Designing an antibody Fv against ribosomal protein bS16

The binder covers a surface of bacterial small ribosomal subunit protein bS16 made mostly of beta strands and neighboring loops. It offers exposed backbone, small hydrophobic side chains, a tyrosine and charges of both signs.

Target sequence: MVSIKLARTGTKHQAHYRFVVLDRKKPTNGAVIETLGYYDPNPKEPKIEVSEERVAYWLGLGAQPTDSVRNLLKHNGIWQRFVASQVAK

Starting Fv: VH: QVQLVQSGPEVKKPGASVKVSCKASGYTFTDHDISWVRQAPGQGLEWLGWINPNLGRENYAQKFQGRVTMTTDTSTSTASMELRSLRSDDTAVYYCARIQLFGIKHVPGIVVEVLDPWGQGTLVTVSS VL: DIQMTQSPVSLSASVGDRVTITCRASQSIGLNLNWYQQKPGRAPKLLIYYFSNLHTGGPSRFSGRGSETEFSLTISSLQPEDFATYYCQQSLYSEYTFGQGTKLEIK

Computed backbone of the complex, before any changes:
């Protein structure tokens, strides 16, 4: 099963994050499958920059977002639009 | 097999600009960032920045901020780096490299960044 | 901002020797250290990531260790193809920085 998670990057004092897709069930270290976007929590208005199309693709295949990822996707509306698109099927 | 194939060598005069291209194959170009690193003759490695081909997000090393521009063309799977206001100490081999990420099994939440693979390099010579 | 200092800058050794190359970070990088091998006229090649993980296809004679600010790369029994320049690199912070390199030459 693949997951969507945050991977820390940025400087010591200004953390940034990548949204990444990886296989959580592998017994060893695993290559990240895809970088979906970035999250900058530092501004007073945190900036979320992700490919909605690629997020929807992976969610549609059953990828499991972490709680942090799901909350961010809810905050920017992508989660709600994905859920709505599944009802229309 | 993932490959990055770079444009040919360039000879430039001080004050000019150079654009180096990097064509990717063997993977989905928009899945990963492309980084640029240079190596002056007989010297070590110096990072210039990276670009994300899907979102266009850029991150430049502070030393090159204002002098470097990175772009991508997703229709040709090509990343490009332009360095302006060239000086003789910009003479170097310029590499593109894919930023690959690995999740570490024993440490939940740890994802590390590596440069893999690298292009073959493009020699840029700046001389008067 | 993080400076990486390698030692030695160069060394000569014979086939079969055990060699160790060190890398010091100017501040803690946890375990976020990579090693690259570069042969003359070639691009660098990933050898070890996250201080101790041998990249797929890499020879088992290469090992890495260390933490925080002090790291080393060890080659247990040098082979002819191991004569190259080795670079450490931190990737914890966005401005990747490399050590100045260690040139390993045949004695």
């Amino acid at each position: 099963m693949v997951s969507i998670k945050l991977a820390r990057t940025g400087t010591k004092h200004q953390a940034h994050y990548r949204f990444v897709v990886l296989d959580r069930k592998k017994p060893t270290n695993g290559a990240v499958i895809e970088t979906l976007g970035y999250y900058d929590p530092n501004p007073k208005e945190p900036k979320i920059e992700v490919s909605e199309e690629r997020v929807a693709y992976w969610l549609g295949l059953g990828a499991q977002p972490t709680d942090s990822v799901r909350n961010l996707l809810k905050h920017n509306g992508i989660w709600q639009r994905f859920v709505a698109s599944q009802v229309a099927k | 097999q993932v490959q990055l194939v770079q444009s040919g060598p360039e000879v430039k005069k001080p004050g000019a600009s150079v654009k180096v291209s990097c064509k990717a194959s063997g993977y989905t170009f928009t899945d990963h960032d492309i980084s640029w690193v240079r190596q002056a003759p007989g010297q070590g490695l110096e990072w210039l920045g990276w670009i994300n081909p899907n979102l266009g997000r850029e991150n430049y090393a502070q030393k090159f901020q204002g002098r470097v521009t990175m772009t991508t063309d997703t229709s040709t799977s090509t990343a490009s780096m332009e360095l302006r206001s060239l000086r003789s100490d910009d003479t170097a081999v310029y590499y593109c490299a894919r930023i690959q990420l690995f999740g570490i099994k024993h440490v939940p939440g740890i994802v590390v960044e590596v440069l893999d693979p690298w292009g073959q390099g493009t020699l840029v010579t700046v001389s008067s | 901002d993080i400076q990486m200092t390698q030692s030695p800058v160069s060394l000569s050794a014979s086939v079969g020797d055990r060699v160790t190359i060190t890398c010091r970070a100017s501040q803690s990088i946890g375990l976020n250290l990579n090693w690259y091998q570069q042969k003359p006229g070639r691009a660098p090649k990933l050898l070890i990531y996250y201080f101790s993980n041998l990249h797929t296809g890499g020879p088992s004679r290469f090992s890495g260790r260390g933490s925080e600010t002090e790291f080393s790369l060890t080659i247990s029994s040098l082979q002819p193809e191991d004569f190259a320049t080795y670079y450490c690199q931190q990737s914890l912070y966005s401005e990747y920085t490399f050590g100045q390199g260690t040139k390993l030459e045949i004695k």

Nothing here is measured in a lab: both the structures and the effects of mutations are computer predictions. Binder residues are labelled VH or VL, and all others belong to the target. Numbering runs sequentially along each chain and follows no antibody scheme. Each round begins from the best design so far.

1. VH F102L and VL L92F are made together. VH F102, in CDR-H3, rests against target A31, while VL L92, in CDR-L3, grazes target G10. Predicted affinity is much lower, so the starting design stays. The variant has no reliable predicted placement on the target, and either the lost VH ring or the added VL ring could be responsible.

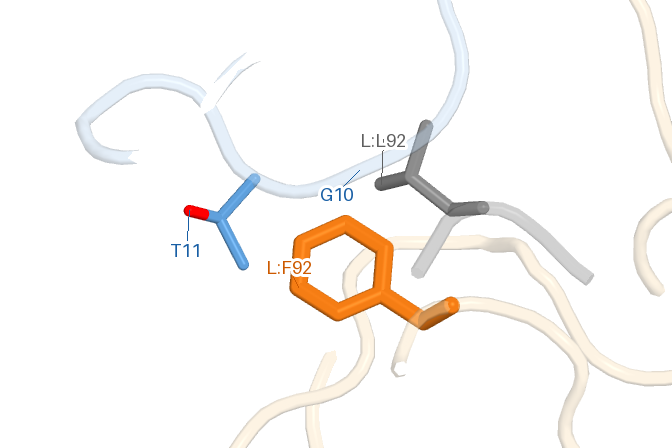
VL L92F beside target G10 and T11, with the old side chain gray, the new one orange and target residues blue. Each close-up shows one of several predicted models, with close polar atoms joined by dashes; the text follows the consensus of the predictions, so the two can differ.

2. This round pairs VH R57S with VH I99F. VH R57, in CDR-H2, lies against target Y38 and forms a salt bridge with E49; VH I99, in CDR-H3, only brushes target R18. The pair is dropped because predicted affinity is far lower. No dependable complex emerges, but a lost salt bridge and crowding near target R18 are both plausible causes.

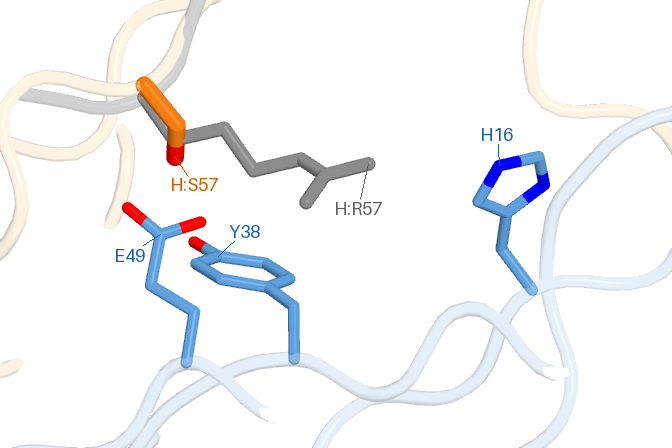
VH R57S overlaid on the earlier design's pose, with target H16, Y38 and E49.

3. VH R57Y replaces the same arginine at target Y38 and E49, while VL Y93V shrinks a CDR-L3 residue touching target T11 and K12. Predicted affinity falls steeply, and neither is kept. The new contacts are uncertain. Tyrosine cannot supply arginine's charge and valine has less reach than tyrosine, so both changes may contribute.

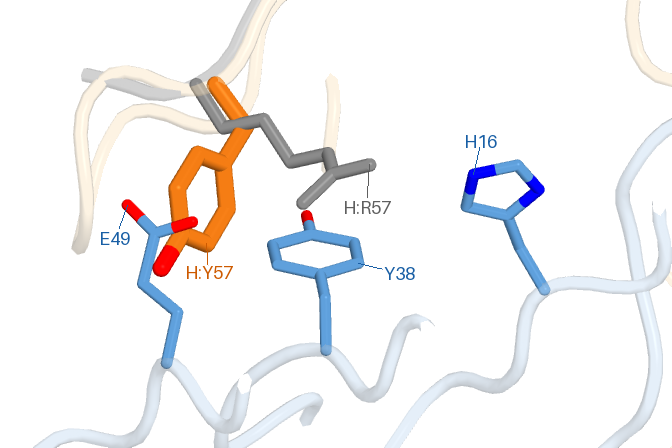
VH R57Y overlaid on the earlier design's pose, with target H16, Y38 and E49.

4. VH L101S comes with VL S94V. VH L101 sits against target R18 and V32, and VL S94 against target G10; they make backbone hydrogen bonds to V32 and G10, respectively. The result is much lower predicted affinity, and the starting design stands. The binding geometry is unresolved, though serine may give up hydrophobic contact and branched valine may fit poorly beside the target loop.

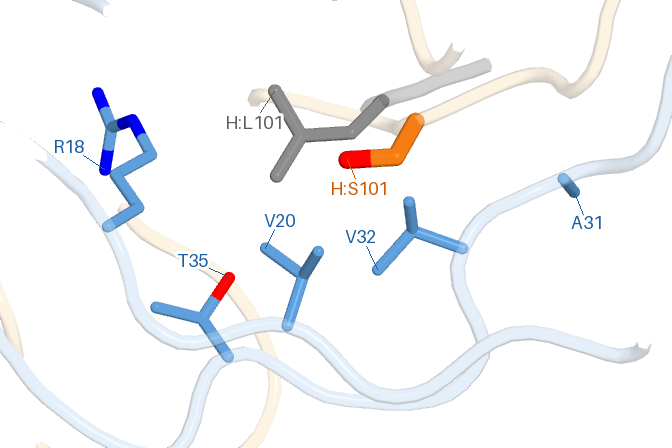
VH L101S overlaid on the earlier design's pose, with target R18, V20, A31, V32 and T35.

5. VH G103P changes a CDR-H3 glycine whose backbone hydrogen-bonds to that of target G30. Predicted affinity is higher, making this the best design so far. Proline trades that bond for contact with target L22, G30 and A31. Elsewhere, VH R57 gains a salt bridge to target D40, while VH H32 and VH G109 bond to the backbone of target I33 and R8, respectively. VH K105 lets go of target P27 and N29, and VL N53 also releases N29. Proline probably helps by adding nonpolar surface and stiffening the long loop.

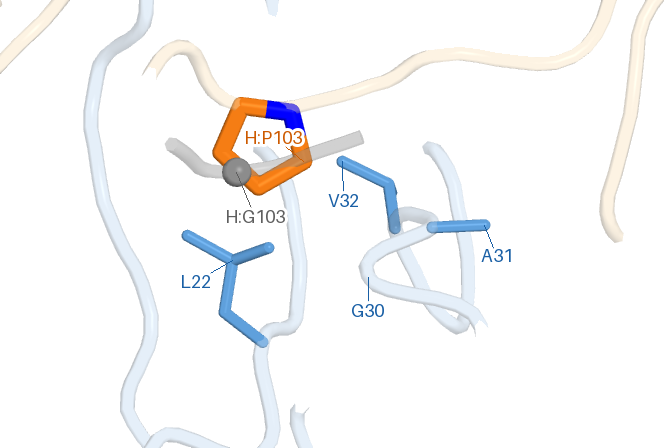
VH G103P with target L22, G30, A31 and V32.

6. VH E113Q neutralizes a CDR-H3 glutamate that touches target T9 and forms a salt bridge with R18. Predicted affinity is far lower, so glutamate stays. The variant cannot be placed with confidence. Because glutamine is nearly the same size, the likely cause is the missing negative charge opposite target R18.

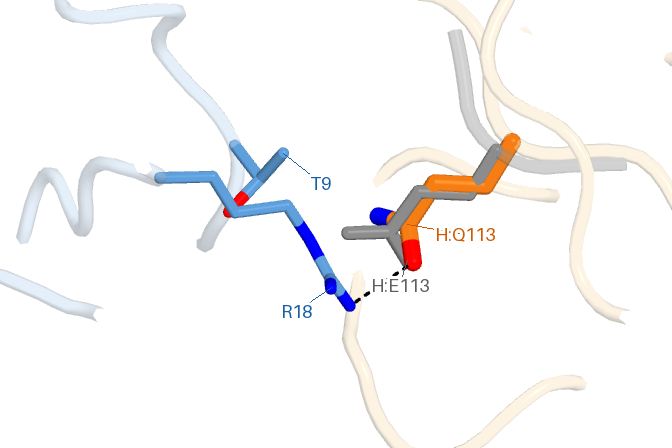
VH E113Q with target T9 and R18.

7. VH D33A is combined with VH L55F. VH D33, in CDR-H1, forms a salt bridge with target R18 and a hydrogen bond with Y38; VH L55, in CDR-H2, nestles among target Y38, E49, V50 and S51. With predicted affinity much lower, both are discarded. No trustworthy pose is available, but alanine cannot make those polar bonds, and phenylalanine may be too bulky.

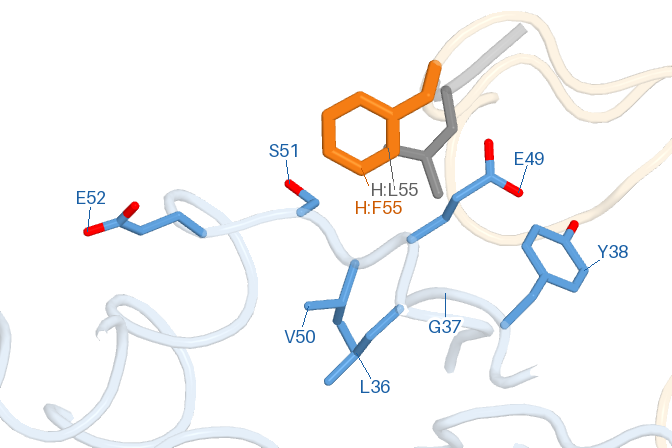
VH L55F overlaid on the earlier design's pose, with target L36, G37, Y38, E49, V50, S51 and E52.

8. VL T56I and VL Y93M are tried together. VL T56, in CDR-L2, has no consistent target contact, and VL Y93 now touches target T11. Predicted affinity drops sharply, and the pair is set aside. The new interface is uncertain. As in round 3, losing the tyrosine is a reasonable suspect, but again a second mutation clouds the reading.

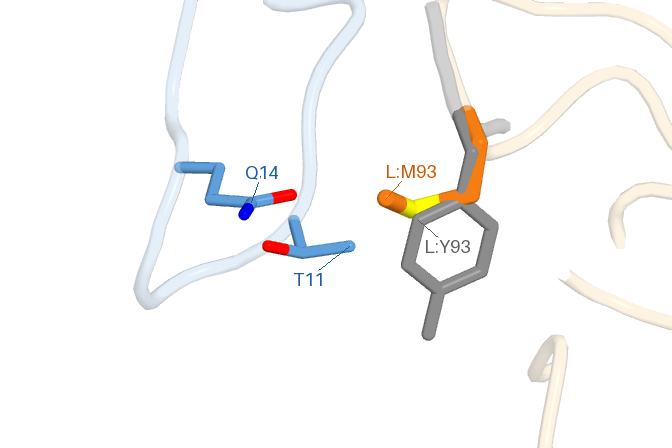
VL Y93M with target T11 and Q14.

9. VH L101I accompanies VL L92W. VH L101 still lies against target R18 and V32, while VL L92 now rests on target G10 and T11. Predicted affinity rises, and both are carried forward. Isoleucine keeps leucine's contacts, including the backbone bond. Tryptophan covers target T9 and G10, and its backbone hydrogen-bonds to G10. VL S94 gains contact with target H16, whereas VH H32 loses its bond to target I33 and VH P103 leaves target G30 and A31. The new contacts point to tryptophan, although this round cannot separate the two mutations.

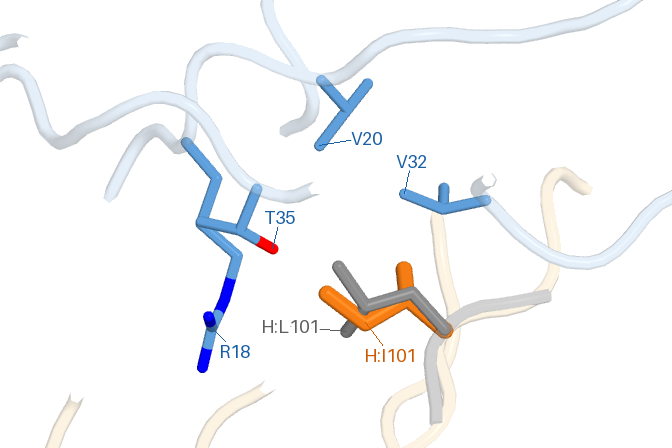
VH L101I with target R18, V20, V32 and T35.

10. VL W92L restores leucine in place of the tryptophan on target T9 and G10, leaving VH I101 intact. Predicted affinity is much lower, so tryptophan remains. Leucine touches target G10 and T11, but the backbone bond to G10 disappears, as does the contact between VL S94 and target H16. This isolates tryptophan as the likely source of the previous gain, perhaps because its broad ring seats CDR-L3 against the target.

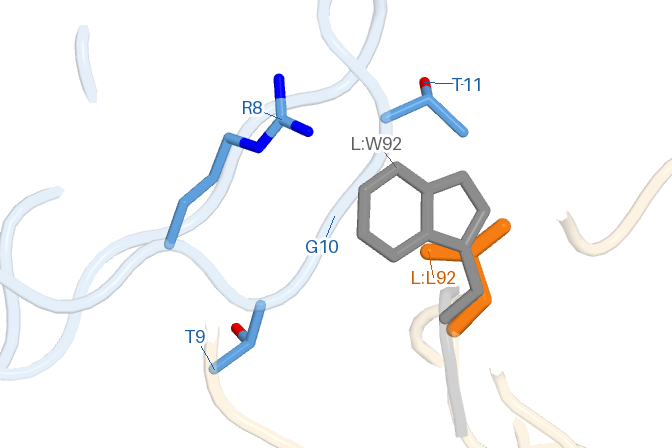
VL W92L with target R8, T9, G10 and T11.

11. VH I99T puts a smaller, polar side chain where isoleucine skims target R18. Predicted affinity is lower, and isoleucine is retained. Threonine makes the same marginal contact, while VH E113 loses target T9 and VH P103 regains target A31. These shifts do not clearly explain the result; isoleucine may support the shape of CDR-H3.

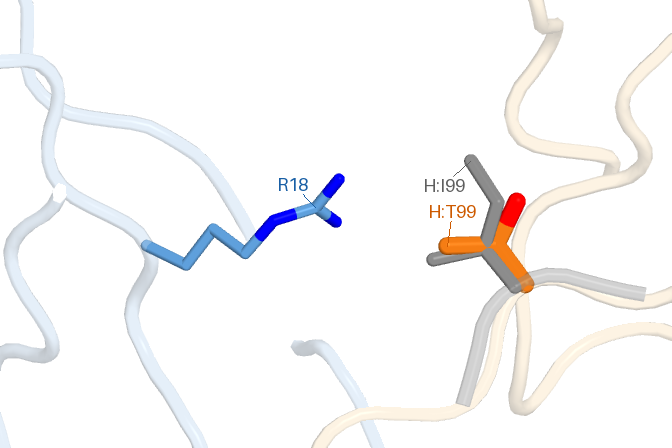
VH I99T with target R18.

12. VH R57M replaces the arginine that now lies against target Y38 and E49 and forms salt bridges with D40 and E49. Far lower predicted affinity follows, so arginine stays. The variant has no reliable pose. Methionine is long and flexible but neutral, like the serine and tyrosine tried earlier in its lack of charge, which suggests that this acidic patch needs a positive partner.

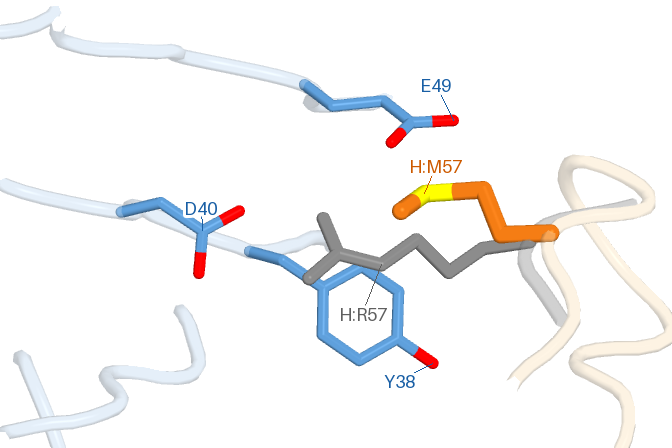
VH R57M overlaid on the earlier design's pose, with target Y38, D40 and E49.

13. VH D31S changes a CDR-H1 aspartate that sits against target E34, also negative, and makes a backbone hydrogen bond with T35. Predicted affinity is higher, and serine joins the best design so far. It preserves both the contact and the bond, so relief of charge repulsion is the likely benefit.

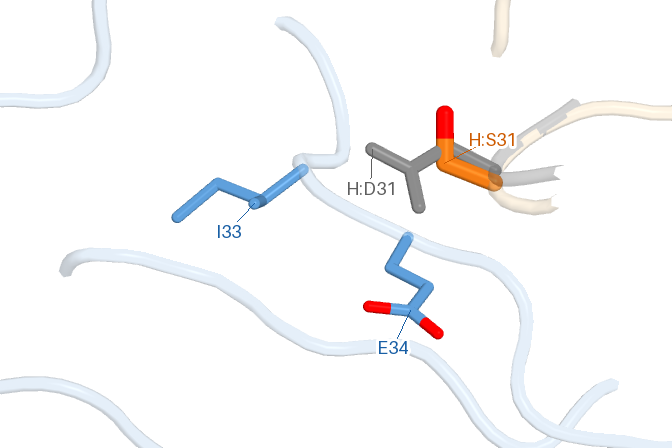
VH D31S with target I33 and E34.

14. VL Y49W, in the framework, is paired with VL E95S, in CDR-L3. Neither original residue has a persistent target contact at this stage. Predicted affinity is essentially unchanged, and the pair is not adopted. Tryptophan just reaches target T28 and serine makes no lasting contact, so both positions appear peripheral.

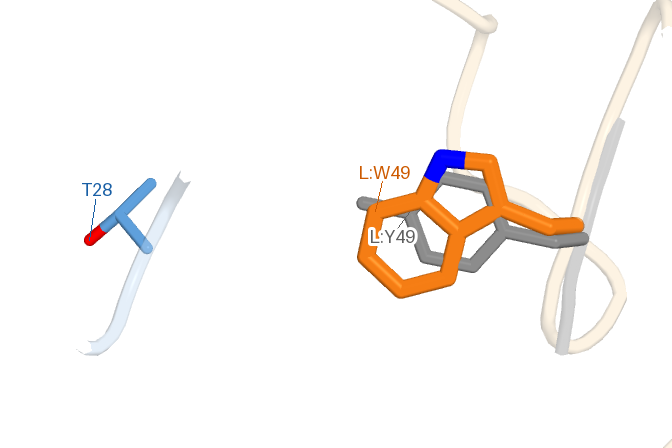
VL Y49W with target T28.

15. VH S31R is made with VH L55G. VH S31 touches target E34 and bonds to the T35 backbone, while VH L55 contacts target Y38 and E49 through S51. Predicted affinity is much lower, and neither is kept. Arginine retains the backbone bond, forms a salt bridge with target E34 and reaches I33 and W58, but approaches the positive R54. Glycine loses all of leucine's contacts. Also lost are the links from VH N54 to target S51, VH R57 to target D40 and VH I110 to target R8. Removing leucine probably outweighs the new salt bridge, though arginine may carry its own cost.

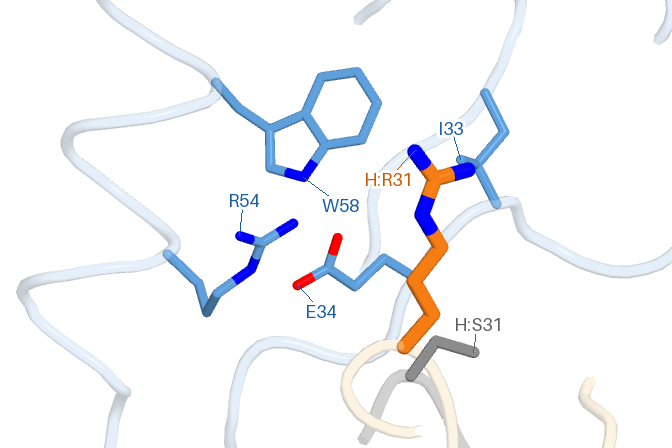
VH S31R with target I33, E34, R54 and W58.

The best design overall comes from round 13 and carries VH D31S, VH L101I, VH G103P and VL L92W. Its predicted affinity is far higher than that of the starting Fv, and its interface is modelled with confidence.

Final Fv: VH: QVQLVQSGPEVKKPGASVKVSCKASGYTFTSHDISWVRQAPGQGLEWLGWINPNLGRENYAQKFQGRVTMTTDTSTSTASMELRSLRSDDTAVYYCARIQIFPIKHVPGIVVEVLDPWGQGTLVTVSS VL: DIQMTQSPVSLSASVGDRVTITCRASQSIGLNLNWYQQKPGRAPKLLIYYFSNLHTGGPSRFSGRGSETEFSLTISSLQPEDFATYYCQQSWYSEYTFGQGTKLEIK

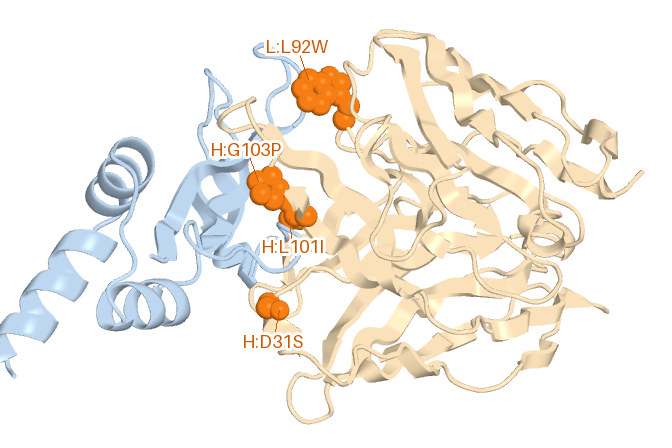
The whole final complex, with the target pale blue, the binder pale orange and side chains that differ from the start as orange spheres.

Against this target, the predictions favor matched charges: an acid at VH 113 facing target R18, arginine at VH 57 facing target D40 and E49, and a small neutral residue at VH 31 beside target E34. They also favor proline at VH 103 against target L22, tryptophan at VL 92 over target T9 and G10, and isoleucine over threonine at VH 99.

Other preferences are less certain because they rest on paired mutations: aspartate at VH 33 for target R18 and Y38, leucine at VH 55 beside target Y38, an aliphatic side chain at VH 101 on target V32, and aromatic rings at VH 102 and VL 93. The modelled interface also includes VH W50 and VH N52 on target Y38, both untested, and backbone hydrogen bonds to target R8, G10, V32 and T35. The predictions argue against neutralizing the salt bridges, placing an acid beside target E34, or trimming the hydrophobic side chains that cover this surface.